# Reading a Nanobody Interface, One Substitution at a Time

The surface this binder covers is mostly the face of a β-sheet, edged by loops. Greasy side chains sit in its middle, with charged and polar ones around them. It belongs to a DUF2187 domain-containing protein from Secundilactobacillus, and the sequence below may be one domain of that protein.

Target: MGEMSEIGAGRLVRCQHAQMRKSFIGRVHRVFGNRLVVEVMNFHFHDRRVVEQNQYKMVVEANDAKAMPIISCQQRKG

The binder is a nanobody, a single antibody domain that makes contact largely through three loops, CDR1, CDR2 and CDR3. Residues in both chains are numbered sequentially from the first one shown.

Starting design: QVQLVESGGGLVQAGGSLRLSCAASGSTFGIQLMGWYRQAPGKQRELVAAISSIGSTAYADSVKGRFTLSRDNAKNTVYLQMNSLKPEDTAVYYCNVNLDPSYWGQGTQVTVSS

This is the structural model for those sequences.
């Protein structure tokens, strides 16, 4: 059922989840319909307990995940 | 404040290999995701590879199968093994933490000649 072209296995997504206080970065492990199983790659430290209790895996609604864009270089200020 | 020091770049013939290292020091408590970006002349910086604190990796499609990212959490260091190098891999490679655009090292030049 889940085989969407834009968000596939191995892609990085910025996610929100009701159990998490802040957004986090996930790696898509599996797609099921409109849900993603993501492995947590980065998270705000206030969410550590939740992340560890879930063993670094979360189920995220597709509407709560956004593909990570190519990062533009903005550090060249001088 | 986090310092990122990249090393291991150089000139190599197409088909060759290089191994990049990035060591993080300073206030490293919040480092979880470490990775590499690259920027070729006239192009935007692009993600190459990232690795989480538990070892999960993500790779750009253009390098998948040729590059391998690993990390040593005790040293806050990541290693990018680059095999089967192509001229289009020529770029300055930048280490990054947490995919935060505010934190970059000075970069290390990789040049792949045909």
């Amino acid at each position: 059922m889940g085989e969407m072209s834009e968000i596939g296995a191995g892609r990085l997504v910025r996610c929100q989840h009701a159990q998490m206080r802040k957004s986090f970065i996930g790696r898509v492990h599996r797609v099921f319909g409109n849900r993603l199983v993501v492995e947590v790659m980065n998270f705000h430290f206030h969410d550590r307990r939740v992340v560890e209790q879930n063993q670094y895996k979360m189920v995220v609604e597709a509407n709560d995940a956004k593909a990570m864009p190519i990062i533009s270089c903005q550090q060249r200020k001088g | 404040q986090v310092q990122l020091v990249e090393s291991g770049g150089g000139l190599v013939q197409a088909g060759g290999s290089l191994r990049l290292s990035c060591a993080a020091s300073g206030s490293t408590f919040g480092i979880q995701l470490m990775g590499w970006y690259r920027q070729a002349p006239g192009k935007q910086r692009e993600l190459v590879a990232a690795i989480s604190s538990i070892g999960s990796t993500a790779y750009a499609d253009s390098v998948k199968g040729r590059f391998t990212l690993s990390r040593d959490n005790a040293k806050n260091t990541v290693y990018l093994q680059m095999n089967s190098l192509k001229p289009e891999d020529t770029a300055v490679y930048y280490c990054n933490v947490n995919l935060d655009p505010s934190y970059w090292g000075q970069g290390t030049q990789v040049t792949v000649s045909s």

Every structure and every outcome here is computed; nothing has been measured at the bench.

In the starting model, CDR1 and CDR3 meet the target's Ile25, Met41 and Asn42. CDR2 lies along Leu12, Arg27, Glu39, Met41 and Tyr56. At the edge, the binder's Asp61 forms a salt bridge with the target's Arg11. Each round changes the running best, and a change is kept only if the new design ranks higher.

## 1. Leu33→Phe with Ser56→Gly

What happens when CDR1 gains an aromatic ring while CDR2 loses a side chain? Leu33 packs against the target's Ile25, Met41 and Asn42. Ser56, in CDR2, hydrogen-bonds to Glu39 and touches Met41. The round makes Leu33→Phe and Ser56→Gly together.

Result: the pair ranks far lower, and the starting design remains the running best. The model no longer places the binder with confidence, so there are no new contacts to trust. Phe may be too bulky for the space Leu fills, and Gly cannot supply the serine's side-chain hydrogen bond, but the round cannot separate the two.

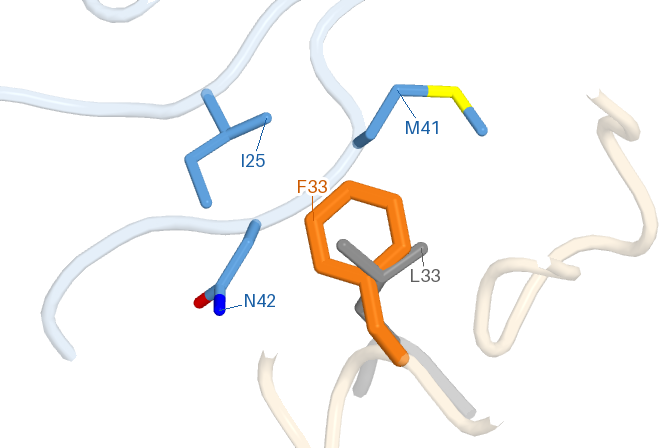
Close-up of Leu33→Phe, with the old side chain in gray, the new one in orange and the target's Ile25, Met41 and Asn42 in blue. These views use one predicted model apiece and draw its polar contacts as dashes; the text follows the consensus of the predictions, so the two can differ.

## 2. Leu99→Tyr

Can a larger side chain in CDR3 find more to hold? Leu99 packs on the target's Ile25 and Met68. The substitution is Leu99→Tyr, which adds an aromatic ring and a polar hydroxyl.

Result: this design ranks higher and becomes the running best. Tyr99 keeps both contacts, adds packing on Ile71, and its side chain hydrogen-bonds to the backbone of Pro69. The likely benefit is the larger, partly polar side chain, which can make both greasy and polar contacts.

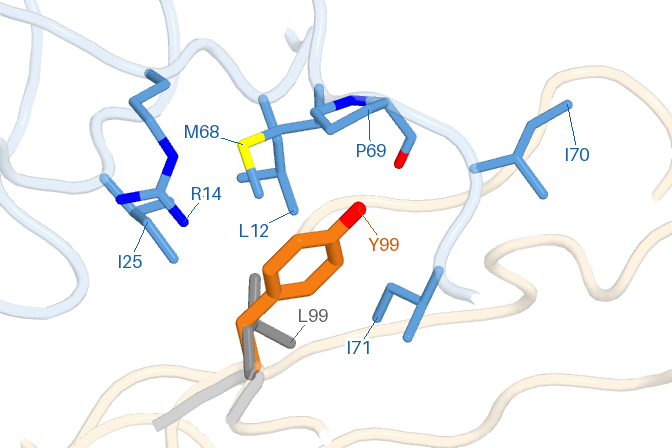
Close-up of Leu99→Tyr, with the target's Leu12, Arg14, Ile25, Met68, Pro69, Ile70 and Ile71.

## 3. Ile54→Asp

How much does the greasy character of Ile54 matter? This CDR2 residue packs on the ring of the target's Tyr56. Ile54→Asp swaps it for a smaller, negatively charged side chain.

Result: far lower in the ranking, so the Tyr99 design stays. No dependable placement of the complex survives. A plausible reason is that Asp puts a charge where a greasy side chain had met an aromatic one.

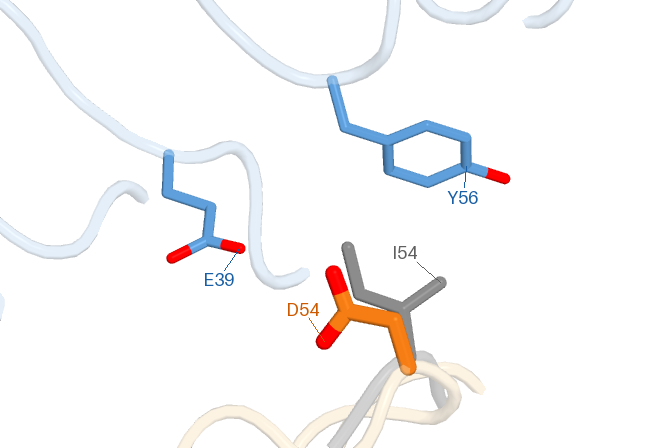
Close-up of Ile54→Asp, the variant laid onto the earlier design's pose, with the target's Glu39 and Tyr56.

## 4. Ser52→Arg

Is there room for a long side chain in the middle of CDR2? Ser52 is small and packs on the target's Met41. Ser52→Arg brings in much more bulk and a positive charge.

Result: the variant ranks far lower and is dropped. The predicted binding arrangement becomes unreliable. Arg is probably too large for the space that Ser occupies beside Met41.

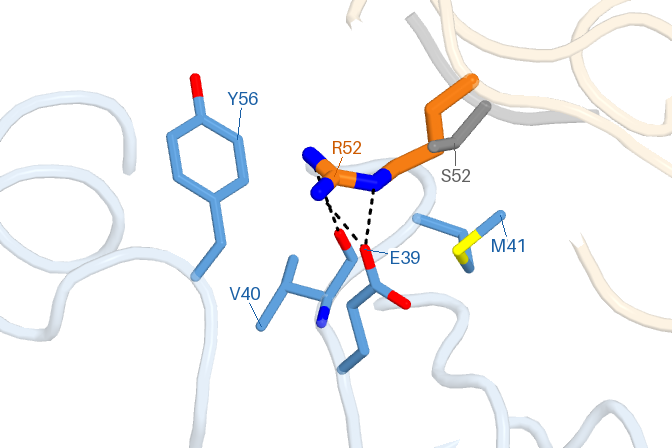
Close-up of Ser52→Arg, with the target's Glu39, Val40, Met41 and Tyr56.

## 5. Leu33→Met

What does CDR1 make of a flexible greasy side chain? In the running best, Leu33 still packs on the target's Ile25, Met41 and Asn42. This round makes Leu33→Met alone.

Result: Met33 ranks higher and is carried forward, joining Tyr99 in the running best. It touches the same three target residues, while Ser56 loses its packing on Met41. The contact list does not account for the gain; Met's flexibility may let it settle more easily among these neighbors.

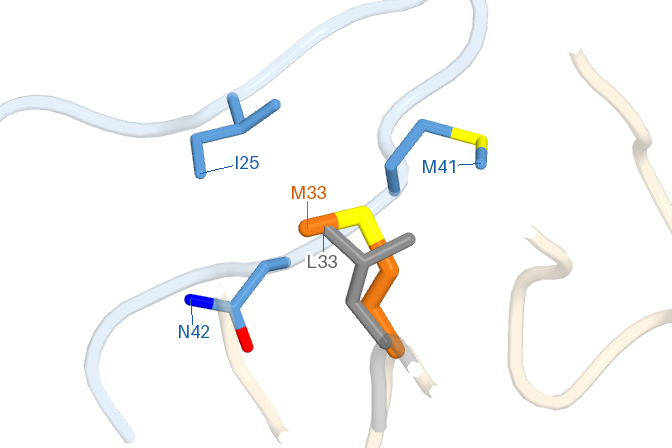
Close-up of Leu33→Met, with the target's Ile25, Met41 and Asn42.

## 6. Asp100→Asn

Does a charge matter where the binder has no steady contact? Asp100, in CDR3, has no lasting partner on the target in the current model. Asp100→Asn removes its negative charge and keeps nearly the same size.

Result: the two designs rank about the same, and the running best is unchanged. Asn100 has no steady contact either, which fits the small effect.

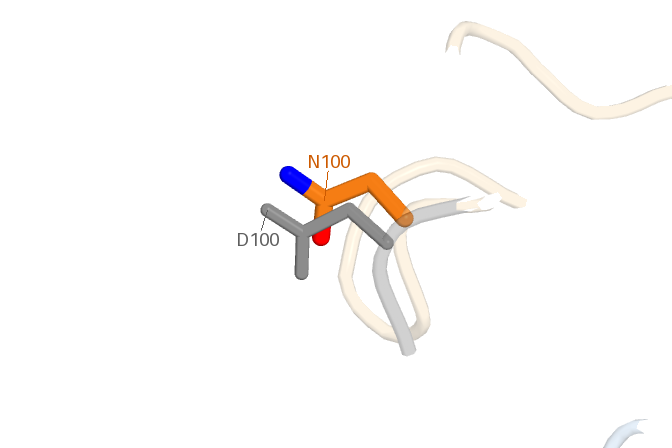
Close-up of Asp100→Asn, where no target residue is close enough to be drawn.

## 7. Ser52→Glu with Asn98→Ser

What if position 52 takes a negative charge while CDR3 is trimmed? Ser52 packs on the target's Met41, and Asn98 packs on the target's Asn42. The substitutions are Ser52→Glu and Asn98→Ser.

Result: together they rank far lower, and neither is kept. The model loses its confident placement of the binder. Glu is much larger than Ser, which may be part of the problem, but the shared result leaves the role of Asn98→Ser open.

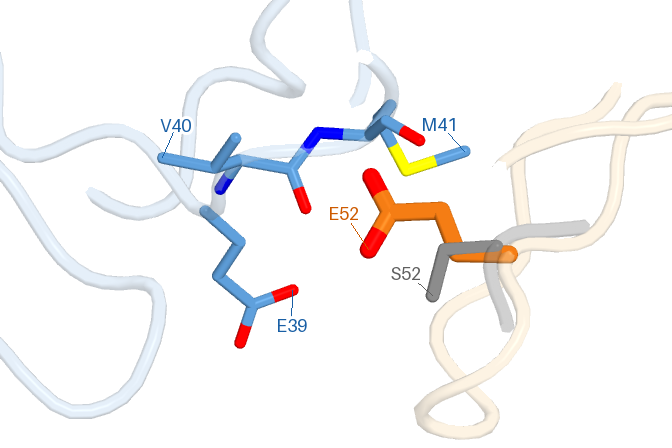
Close-up of Ser52→Glu, the variant laid onto the earlier design's pose, with the target's Glu39, Val40 and Met41.

## 8. Ser56→Tyr with Pro101→Ala

Can packing stand in for a hydrogen bond? Ser56 hydrogen-bonds to the target's Glu39 and also packs on it. Pro101, in CDR3, makes only faint contact with Gln75. This round combines Ser56→Tyr with Pro101→Ala.

Result: there is no clear change in rank, so the running best stands. The binder's Tyr56 packs on the target's Glu39 and Tyr56 but no longer hydrogen-bonds to Glu39. Ala101 has no steady contact, while the binder's Trp104 gains packing on Cys73. Perhaps the added aromatic packing offsets the lost hydrogen bond, though the paired design cannot show that.

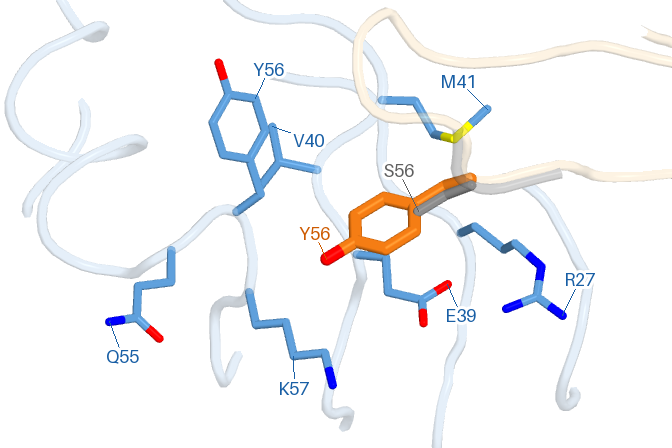
Close-up of Ser56→Tyr, with the target's Arg27, Glu39, Val40, Met41, Gln55, Tyr56 and Lys57.

## 9. Ser52→Arg, on the newer background

Does an earlier substitution fare differently once its surroundings have changed? Ser52→Arg returns, now in a binder carrying Met33 and Tyr99. Ser52 still packs on the target's Met41.

Result: it again ranks far lower, and Ser52 stays. As before, the model gives no trustworthy placement. The size of Arg remains the simplest explanation, and the two accepted changes do not relieve it.

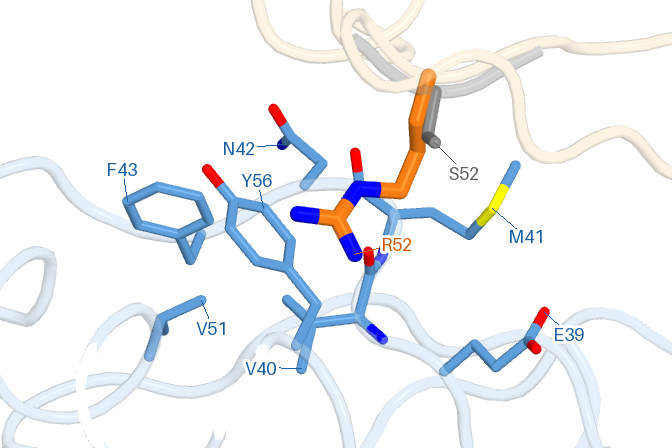
Close-up of Ser52→Arg, the variant laid onto the earlier design's pose, with the target's Glu39, Val40, Met41, Asn42, Phe43, Val51 and Tyr56.

## 10. Asn98→Thr

What does CDR3 lose or gain when an amide side chain gives way to a hydroxyl? Asn98 packs on the target's Asn42. Asn98→Thr is tried alone.

Result: the variant ranks lower, and Asn98 is retained. The binder shifts on the target, leaving Thr98 only slight contact with Ile25 and Asn42. Met33 gains a backbone hydrogen bond to Asn42, but Tyr37, Gln44 and Tyr99 lose packing on Ile71, Ile70 and Met68 respectively. Thr lacks Asn's amide group, which may weaken its hold here.

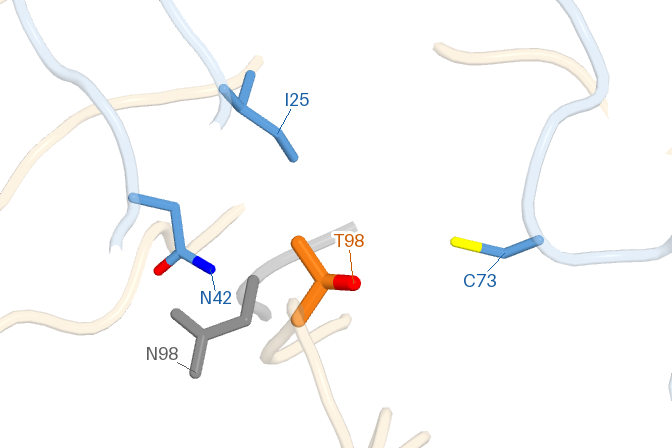
Close-up of Asn98→Thr, with the target's Ile25, Asn42 and Cys73.

## 11. Ala58→His

Could a ring at position 58 add a polar contact? Ala58, in CDR2, packs on the target's Leu12 and Arg27. Ala58→His is larger and can form hydrogen bonds.

Result: it ranks far lower, despite gaining a contact. The His58 side chain hydrogen-bonds to the backbone of Gly10 and still packs on Leu12, but packing on Arg27 is gone. These contacts do not explain so large a drop; crowding by the bigger side chain is one possibility. The running best keeps Ala58.

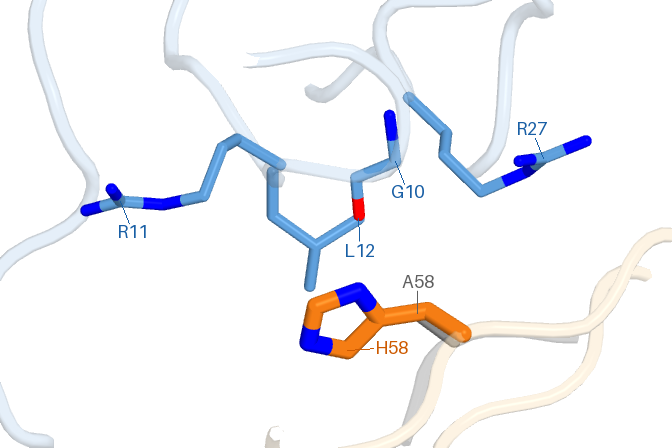
Close-up of Ala58→His, with the target's Gly10, Leu11's neighbor Leu12, Arg11 and Arg27.

## 12. Ile51→Phe

Does a residue with little target contact tolerate a larger replacement? Ile51, in CDR2, only grazes the target's Met41. Ile51→Phe stays greasy but adds an aromatic ring.

Result: the design ranks far lower and is set aside, with no reliable pose. Losing one slight contact is hardly enough to explain this. The extra bulk of Phe may disturb its surroundings.

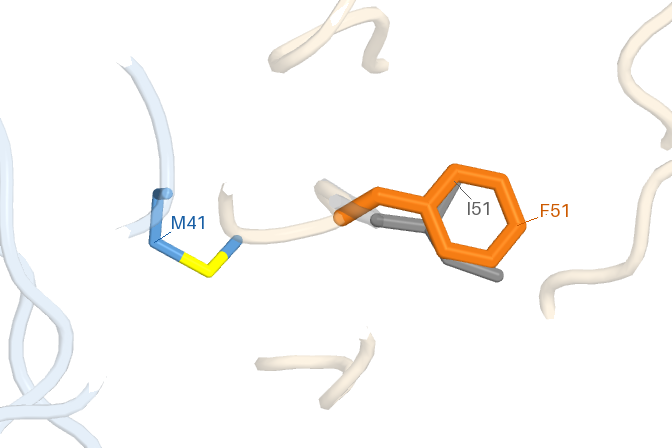
Close-up of Ile51→Phe, the variant laid onto the earlier design's pose, with the target's Met41.

## 13. Thr57→Ser

What happens when a residue that bonds through its backbone gets a smaller side chain? The backbone of Thr57, in CDR2, hydrogen-bonds to the target's Arg27. Thr57→Ser removes one methyl group.

Result: the rank is about the same, and Thr57 stays. Ser57 makes the same backbone hydrogen bond to Arg27, which probably explains why so little changes.

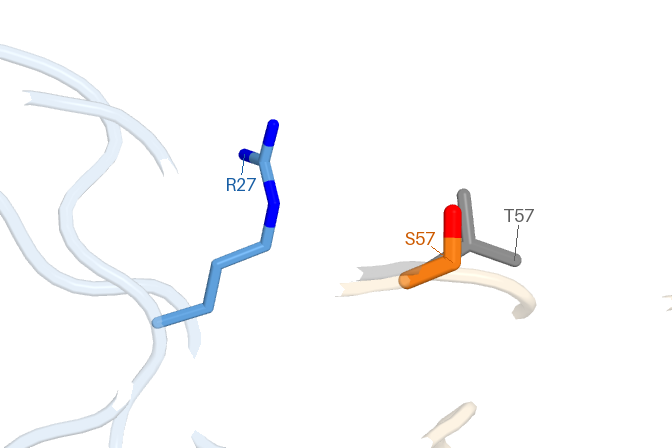
Close-up of Thr57→Ser, with the target's Arg27.

## 14. Tyr99→Thr

Does CDR3 still need its aromatic ring? Tyr99 packs on the target's Ile25, Met68 and Ile71, and its side chain hydrogen-bonds to the backbone of Pro69. Tyr99→Thr replaces it with a much smaller polar residue.

Result: Thr99 ranks higher and enters the running best alongside Met33. It has no steady contact of its own, but the binder shifts. Phe29 now packs on Phe45, the backbone of Met33 hydrogen-bonds to Asn42, and Arg45 and Ile71 bond backbone to backbone. In exchange, Gln32 loses its hydrogen bond to the backbone of Phe43, and Asn98 loses its packing on Asn42. The smaller side chain may permit this new placement, though the contacts alone do not prove it better.

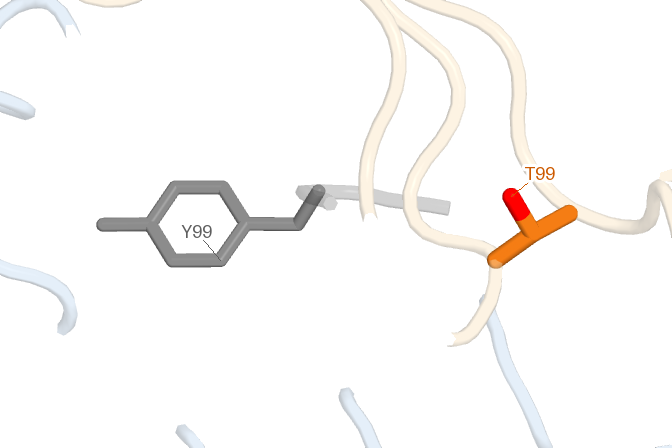
Close-up of Tyr99→Thr, the old binder laid onto the new pose, where no target residue is close enough to be drawn.

## 15. Gly30→Ser with Asn98→Asp

What do a small hydroxyl in CDR1 and a new charge in CDR3 do together? Gly30 just brushes the target's Phe45. Asn98 packs on Ile25, and its backbone hydrogen-bonds to Asn42. The substitutions are Gly30→Ser and Asn98→Asp.

Result: the pair ranks higher, and both are carried forward. Ser30 still only brushes Phe45. Asp98 keeps the backbone hydrogen bond to Asn42 but not the packing on Ile25, while the backbone of Phe29 gains a hydrogen bond to Arg48. Asp is close to Asn in size, which may help preserve the local arrangement; which substitution brings the gain is unresolved.

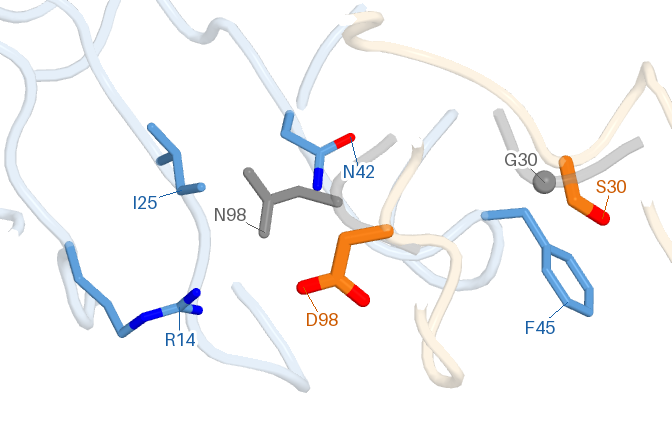
Close-up of Asn98→Asp and Gly30→Ser, with the target's Arg14, Ile25, Asn42 and Phe45.

## 16. Ser52→Val

Would a compact, uncharged side chain suit position 52? Ser52 packs on the target's Met41. Ser52→Val adds modest greasy bulk and removes the hydroxyl.

Result: Val52 ranks far lower, without a confident placement, and Ser52 remains. Even this modest increase in size may be too much, although the lost hydroxyl could also matter.

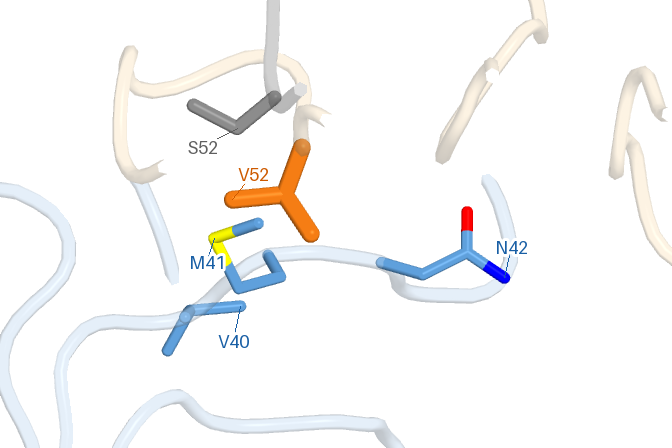
Close-up of Ser52→Val, the variant laid onto the earlier design's pose, with the target's Val40, Met41 and Asn42.

## What this target wants from a binder

The overall best is the design from round 15, which differs from the start by Gly30→Ser, Leu33→Met, Asn98→Asp and Leu99→Thr. It ranks far higher than the starting design, and its interface is predicted with confidence.

Final design: QVQLVESGGGLVQAGGSLRLSCAASGSTFSIQMMGWYRQAPGKQRELVAAISSIGSTAYADSVKGRFTLSRDNAKNTVYLQMNSLKPEDTAVYYCNVDTDPSYWGQGTQVTVSS

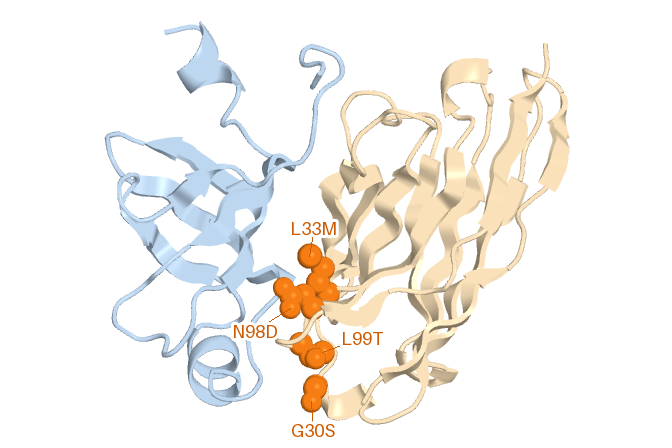
The whole final complex, with the target in pale blue, the binder in pale orange and the side chains that differ from the start as orange spheres.

The predictions favor a flexible greasy side chain at position 33, where Met meets the target's Ile25, Met41 and Asn42. In CDR2 they favor keeping Ser52 small beside Met41: Arg and Val each fail alone, and Glu fails in a pair. Ile54 should stay greasy against the target's Tyr56, Ala58 should stay small beside Leu12, and Ile51 should not become Phe. Position 57 is more forgiving, since its contact with Arg27 comes from the backbone.

Ser56 hydrogen-bonds to Glu39, but Tyr also holds rank there when paired with Pro101→Ala; Gly is tried only within a failed pair. In CDR3, Asn or Asp at 98 is favored over Thr, with Asp's own benefit unproven because it arrives with Ser30. Position 99 warns against counting contacts: Tyr ranks above Leu, then Thr ranks above Tyr while touching nothing steadily.

Charge belongs at the edges. Asp61 pairs with the target's Arg11, and in the final model Asp100 pairs with Lys22. Keeping both is sensible, though Asp61 is never varied and Asp100→Asn made little difference in an earlier pose. The main things to avoid are bulk at positions 51, 52 and 58, and a charge at 52 or 54.